# Side-chain replacements in a minibinder against a Clostridiaceae HTH marR-type domain-containing protein

Target sequence: MNEQLINKLISNIVHFYPLFQKEFLDLRIDNNVKEISPLLFRILDEIHIEGNTTVSTLSKRLSISMPNTSRSVNTLIKLGYVDKRQDEVDKRIIHLYLTMKGLDLVENSILEAEKKIFTKFNVLDEKEIKELSDSFYLIRNLLIKARDLNENSKGGL

Starting binder sequence: MKDEDDEIIDALKREIVPFMSPDEARRVLRKVDEVLAAAREGASDDEIVEAVRDAMALLREPLKKSPDYWLIRRAVRILYRLLRAVRRRR

All structures and binding outcomes described here are computed, and none is an experimental measurement.

## p.Asp68Leu + p.Arg84Lys

The first template, meaning the best design so far, is the starting binder. Its loop residue Asp68 forms a salt bridge with target Arg140, while Arg84 in helix 4 grazes target Met100 and Asp104.

These replacements are predicted to render the binder less potent at binding the target. The pose shifts, with Leu68 only brushing target Leu25 and Lys84 target Asp104. The lost salt bridge may be responsible, although neither replacement is tested alone.

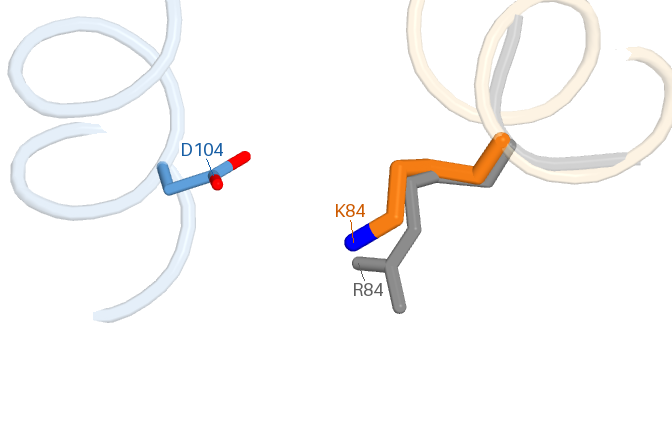
p.Arg84Lys beside target Asp104, with the old side chain gray, the new one orange and target residues blue. Only one of the repeated predictions is pictured each time, with dashes for its possible hydrogen bonds; some don't hold up in repeat predictions, and the text doesn't count them.

## p.Arg60Thr + p.Tyr80Arg

Binder Arg60, in helix 3, hydrogen-bonds to the backbone of target His48 and Ile49 and lies against target Glu50 and Gly51. Tyr80, in helix 4, rests on target Met100, Leu103, Asp104 and Glu107, hydrogen-bonding to Asp104.

The pair is a large predicted loss for binding, and no reliable pose emerges. Threonine probably cannot reach the backbone, and arginine lacks tyrosine's broad ring, so either could contribute.

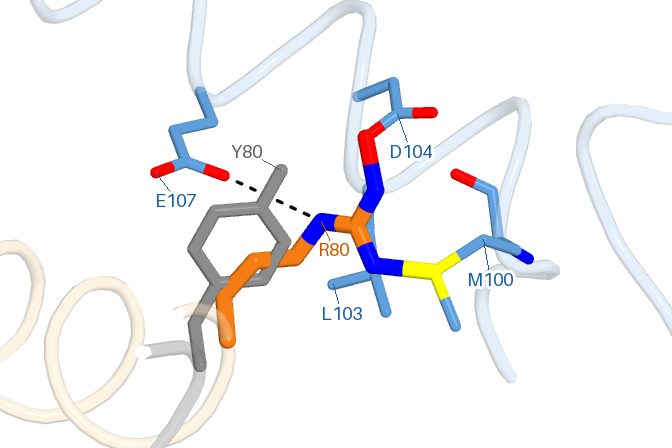
p.Tyr80Arg with target Met100, Leu103, Asp104 and Glu107.

## p.Arg77Thr

Arg77, in binder helix 4, lies against target Glu107 and pairs with target Glu114.

Introducing p.Arg77Thr brings an improvement in predicted binding, and this mutant becomes the template. Thr77 hydrogen-bonds to Glu107, while binder Trp70 and Ile72 gain contact with target Ile29 and Ile49, respectively. Target Arg85 loses both its salt bridge to binder Glu50 and its unfavorable proximity to binder Arg53. The shorter side chain may let the helix settle more snugly.

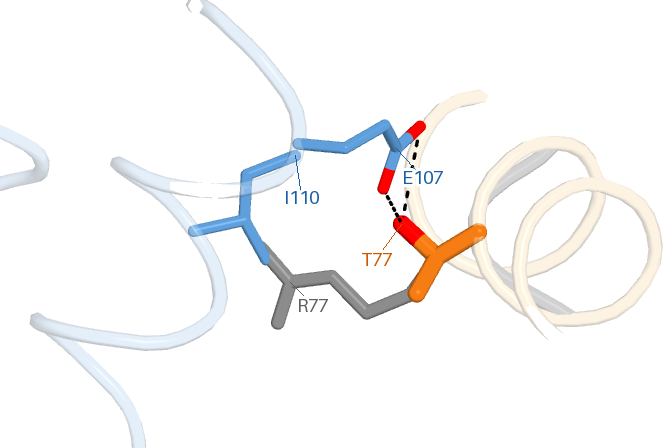
p.Arg77Thr with target Glu107 and Ile110.

## p.Arg81Ile + p.Arg84Glu

In the new template's helix 4, Arg81 forms a salt bridge with target Glu114, and Arg84 has no persistent partner.

Once both replacements are made, the modelled interaction is preserved at about the template's level, and the template is retained. Ile81 meets target Leu111, as does binder Tyr80, while Glu84 sits near the similarly charged target Asp104. New packing may offset the poorer electrostatics.

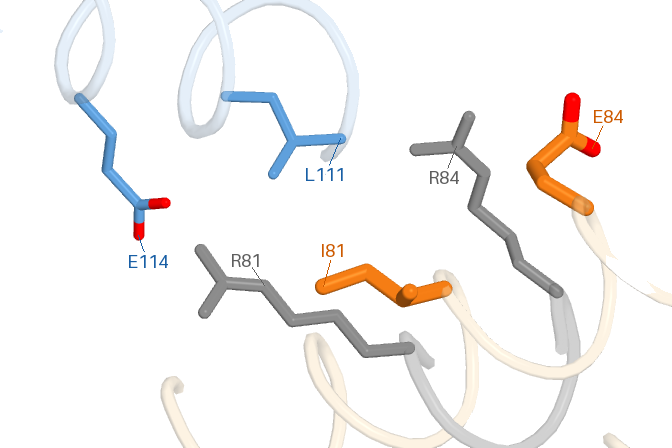
p.Arg81Ile + p.Arg84Glu with target Leu111 and Glu114.

## p.Val76Gln

Val76, in binder helix 4, rests against target His48.

By the model's reckoning, the p.Val76Gln mutant is a weaker binder than the template. Gln76 keeps that contact and adds hydrogen bonds to the histidine and its backbone, but the salt bridge from binder Lys64 to target Glu50 disappears, as does the Trp70 contact with target Ile29. The new bonds may not repay the cost of accommodating a longer, polar side chain.

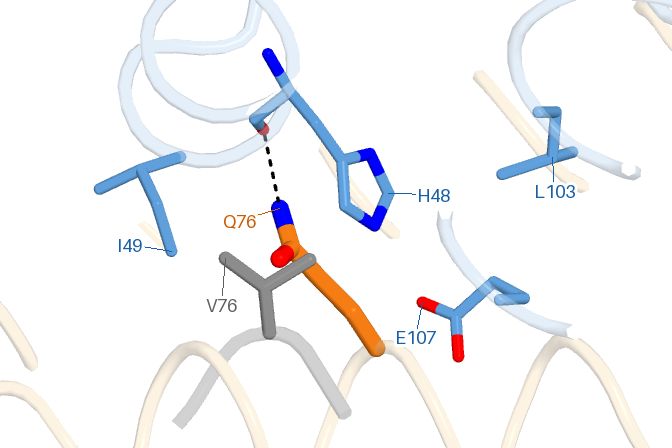
p.Val76Gln with target His48, Ile49, Leu103 and Glu107.

## p.Tyr80Gln + p.Arg87Thr

Binder Tyr80 covers target Leu103, Asp104 and Glu107 and hydrogen-bonds to Asp104. Further along helix 4, Arg87 skims target Met100.

Together, the replacements render the binder far less potent in the prediction, leaving no dependable pose. Since Arg87 contributes little contact, loss of the aromatic ring is the likelier cause, consistent with the earlier Arg80 mutant.

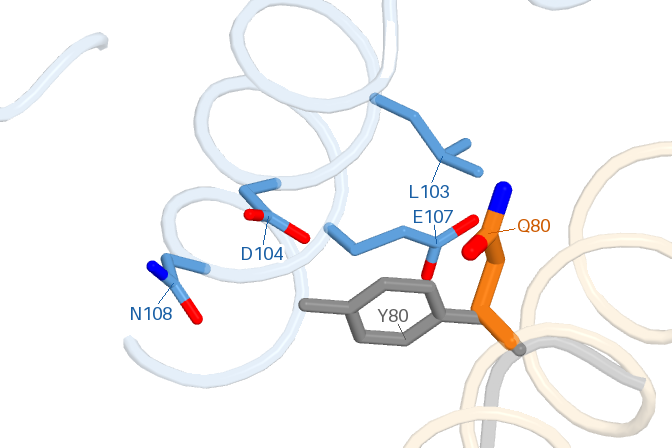
p.Tyr80Gln with target Leu103, Asp104, Glu107 and Asn108.

## p.Ile72Tyr

Ile72, in binder helix 4, makes a hydrophobic contact with target Ile49.

As modelled, p.Ile72Tyr is a major loss for binding. Tyr72 still touches Ile49 and hydrogen-bonds to its backbone, but binder Arg60 loses its bond to the backbone of target His48. The site appears to suit a compact, nonpolar side chain, and the larger ring may disturb its neighbors.

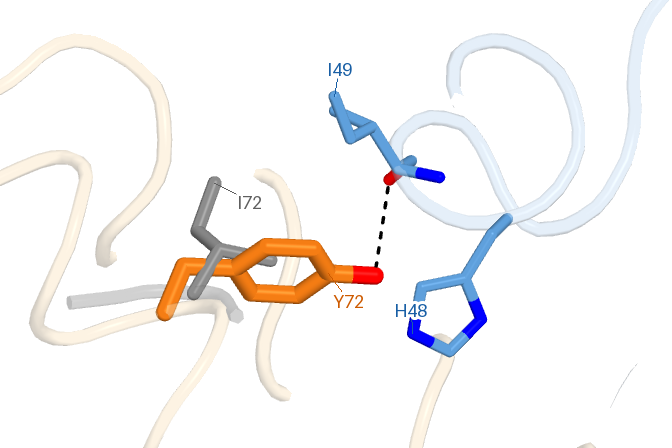
p.Ile72Tyr with target His48 and Ile49.

## p.Arg60Met

Binder Arg60 hydrogen-bonds to the backbone of target His48 and Ile49, at the end of a helix, and touches target Gly51.

Introducing methionine produces a steep decline in predicted binding, and the binder cannot be placed with confidence. Methionine is long but has no side-chain donors for backbone carbonyls. This single replacement suggests that arginine's hydrogen bonds anchor the complex.

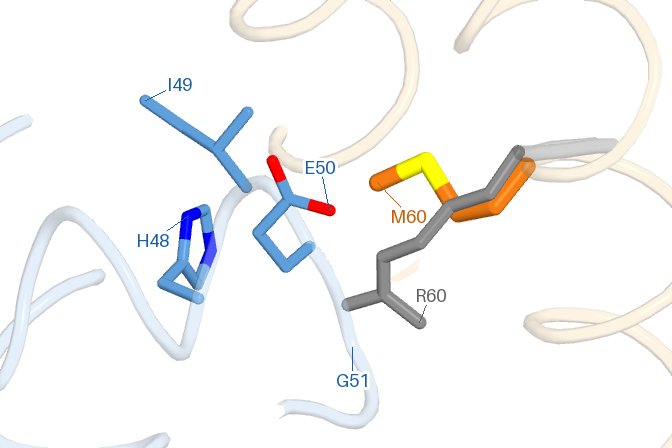
p.Arg60Met with target His48, Ile49, Glu50 and Gly51.

## p.Phe19Asp + p.Leu83Ile

Phe19, in binder helix 1, contacts target Ile144, and Leu83, in helix 4, contacts target Met100.

Once these replacements are made, the predicted interaction is essentially preserved, and the template stands. Asp19 has no lasting partner, Ile83 still meets Met100, and binder Arg87 gains a salt bridge with target Asp104. The Phe19 contact seems dispensable in this combination.

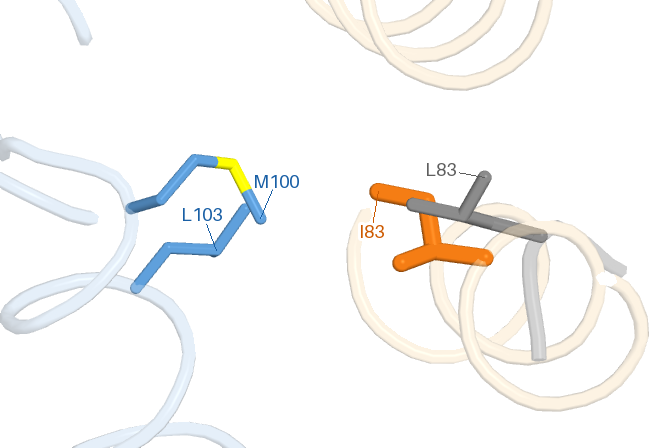
p.Leu83Ile with target Met100 and Leu103.

## p.Ser66Tyr

Ser66, in a binder loop, has no consistent contact with the target.

The model rates the p.Ser66Tyr mutant a weaker binder than the template. Tyr66 lies against target Ile144 and Arg147, and the pose moves. Helix 3 gains contacts with target Met100 and Leu103, but Arg60 loses target His48 and Gly51, and Lys64 its salt bridge. The new loop contact may draw the binder away from better interactions.

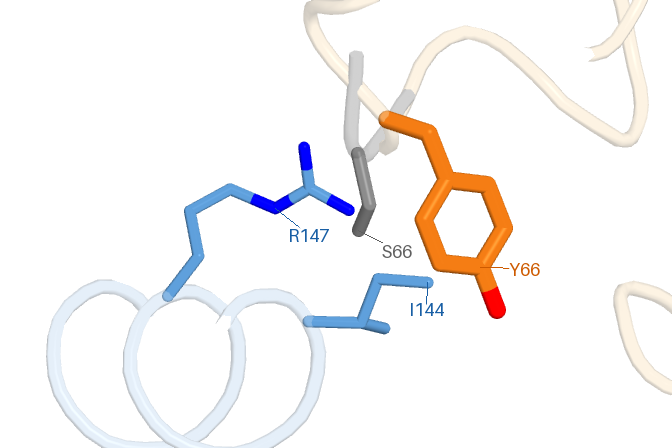
p.Ser66Tyr with target Ile144 and Arg147.

## p.Tyr69Leu + p.Ile72Glu

Binder Tyr69, in the loop before helix 4, and Ile72 both rest on target Ile49.

Replacing them is predicted to render the binder much less potent. In a shifted pose, Leu69 turns to target Arg140 and Glu72 scarcely reaches Ile49. Gains elsewhere, including a salt bridge from binder Glu50 to target Arg85, apparently cannot compensate for the lost hydrophobic packing.

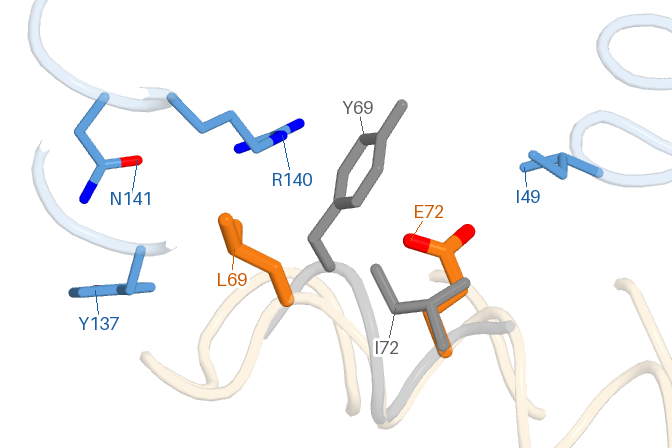
p.Tyr69Leu + p.Ile72Glu with target Ile49, Tyr137, Arg140 and Asn141.

## p.Arg53Tyr + p.Arg60Asn

From binder helix 3, Arg53 hydrogen-bonds to the backbone of target Leu98, and Arg60 to that of target His48 and Ile49.

This combination is a severe computed loss for binding, with no credible pose. Asparagine can donate hydrogen bonds but is probably too short. Since replacing Arg60 alone is already damaging, the effect of Tyr53 remains unknown.

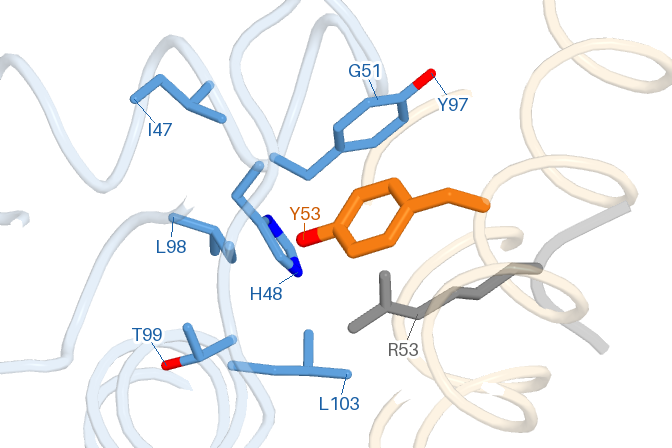
p.Arg53Tyr with target Ile47, His48, Gly51, Tyr97, Leu98, Thr99 and Leu103.

## p.Thr77Val + p.Arg81Ile

Binder Thr77 hydrogen-bonds to target Glu107, and Arg81 pairs with target Glu114.

Introducing both replacements gives a sharp decline in predicted binding and no trustworthy pose. Valine resembles threonine in shape but lacks its hydroxyl. Because Ile81 is tolerated alongside Glu84, suspicion falls on Val77, although losing both polar contacts together may be what matters.

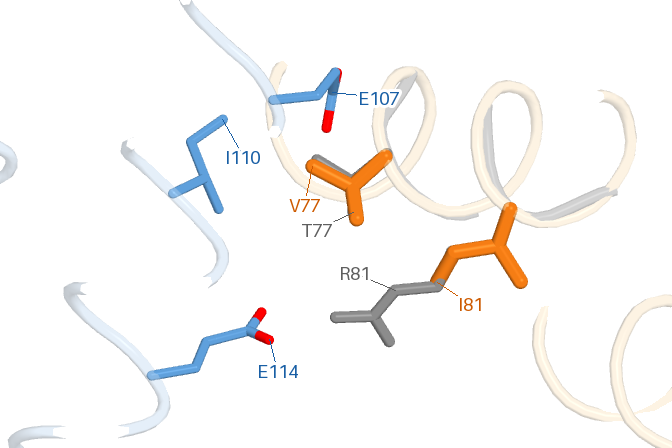
p.Thr77Val + p.Arg81Ile with target Glu107, Ile110 and Glu114.

## p.Ser21Thr + p.Lys64Arg

Binder loop residue Ser21 has no stable target contact. Lys64, in helix 3, lies against target Glu50, forming a salt bridge and a hydrogen bond to its backbone.

With both replacements made, the computed interaction stays about as strong, and the template is kept. Thr21 remains uninvolved, and Arg64 reproduces both polar contacts, presumably because it conserves the charge and reach.

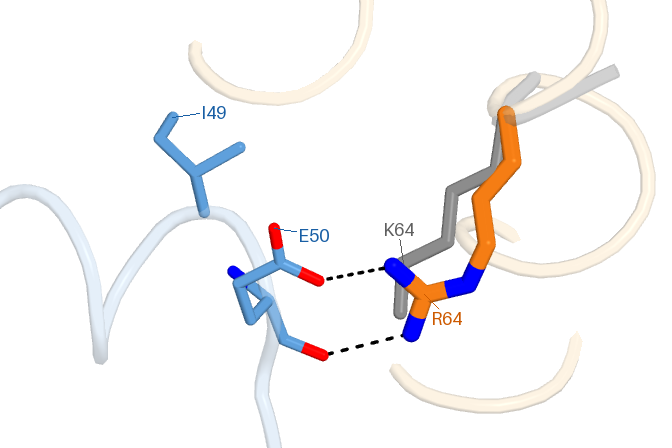
p.Lys64Arg with target Ile49 and Glu50.

## p.Ile16Met + p.Lys64Arg

The replacement of binder Lys64, the partner of target Glu50, now accompanies one at Ile16, a helix 1 residue without regular target contact.

By the model's reckoning, this mutant is a far weaker binder than the template. The pose shifts, and Arg64 pairs with target Glu46 and Glu50 but crowds the positively charged target Arg61. Binder Arg53 and Arg60 lose their bonds to target Leu98 and His48, respectively. Given the preceding mutant, Met16 may act indirectly through the binder's fold, though it has no steady target contact to explain the result.

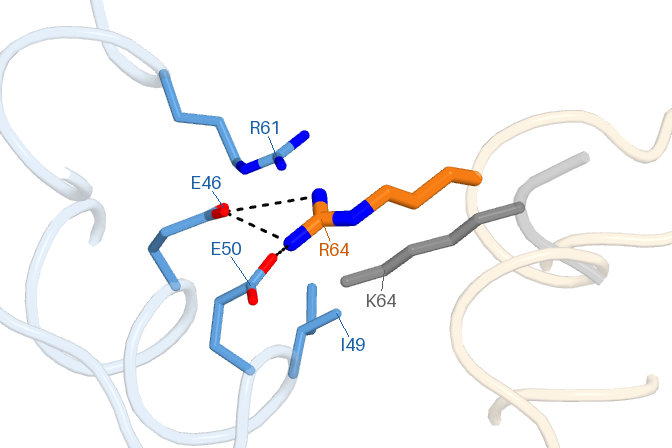
p.Lys64Arg with target Glu46, Ile49, Glu50 and Arg61.

## p.Ile72Glu

Binder Ile72, which lies against target Ile49, is here replaced by glutamate alone.

The replacement renders the binder far less potent in the model, and no convincing pose is found. A carboxylate is probably a poor partner for this hydrophobic spot, which could also account for the earlier result with Leu69.

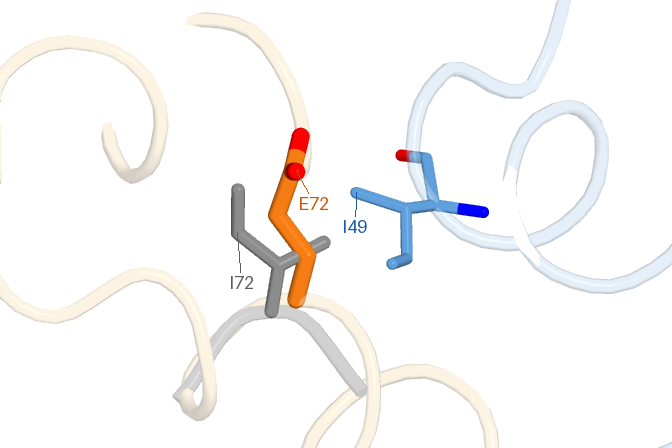
p.Ile72Glu with target Ile49.

## p.Val49Phe + p.Ser66Phe

Val49, in binder helix 3, touches target Met100, while loop residue Ser66 has no sustained contact.

The pair is a predicted gain for binding and becomes the template. Phe49 spans target Thr99 and Met100, whereas Phe66 merely grazes target Arg147. Binder Trp70 moves from target Ile29 to Leu25, and binder Glu50 regains target Arg85, while Arg53 loses its backbone bond and Lys64 its salt bridge. Broader packing by Phe49 is a plausible cause, but neither replacement is isolated.

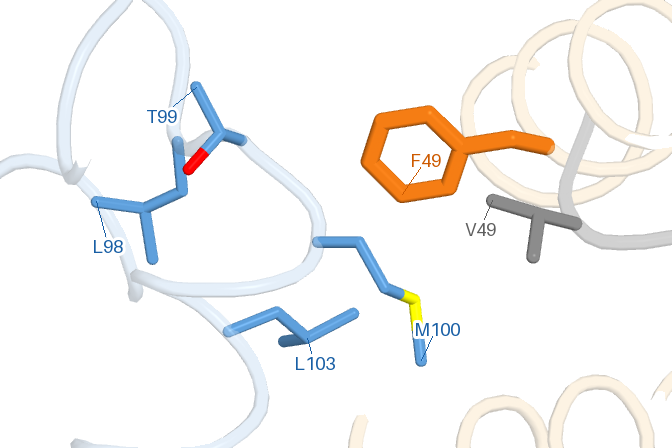
p.Val49Phe with target Leu98, Thr99, Met100 and Leu103.

## The resulting design and the target's preferences

The best design carries p.Val49Phe + p.Ser66Phe + p.Arg77Thr. It is predicted to bind far better than the starting binder, through a confidently modelled interface.

Final binder sequence: MKDEDDEIIDALKREIVPFMSPDEARRVLRKVDEVLAAAREGASDDEIFEAVRDAMALLREPLKKFPDYWLIRRAVTILYRLLRAVRRRR

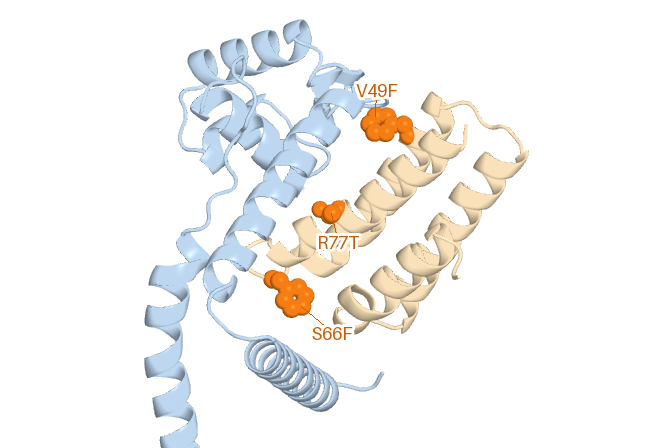
The final complex, with the target pale blue, the binder pale orange and side chains that differ from the start as orange spheres.

The predictions favor a binder that engages two target patches through helices 3 and 4. Around target His48 and Ile49, they favor arginine at binder position 60 for backbone hydrogen bonds, and compact hydrophobic residues at 72 and 76. Along target Met100 to Glu107, they favor tyrosine at binder position 80, threonine at 77 and, less certainly, phenylalanine at 49. Binder position 64 can accept lysine or arginine, and 83 leucine or isoleucine.

They disfavor replacing binder Arg60 or Tyr80, placing a charge or a large ring at 72, and stripping the polar groups from 77 and 81 together. Added contacts, such as those of binder Gln76, Tyr72 and Tyr66, appear unhelpful when they come at the expense of established ones.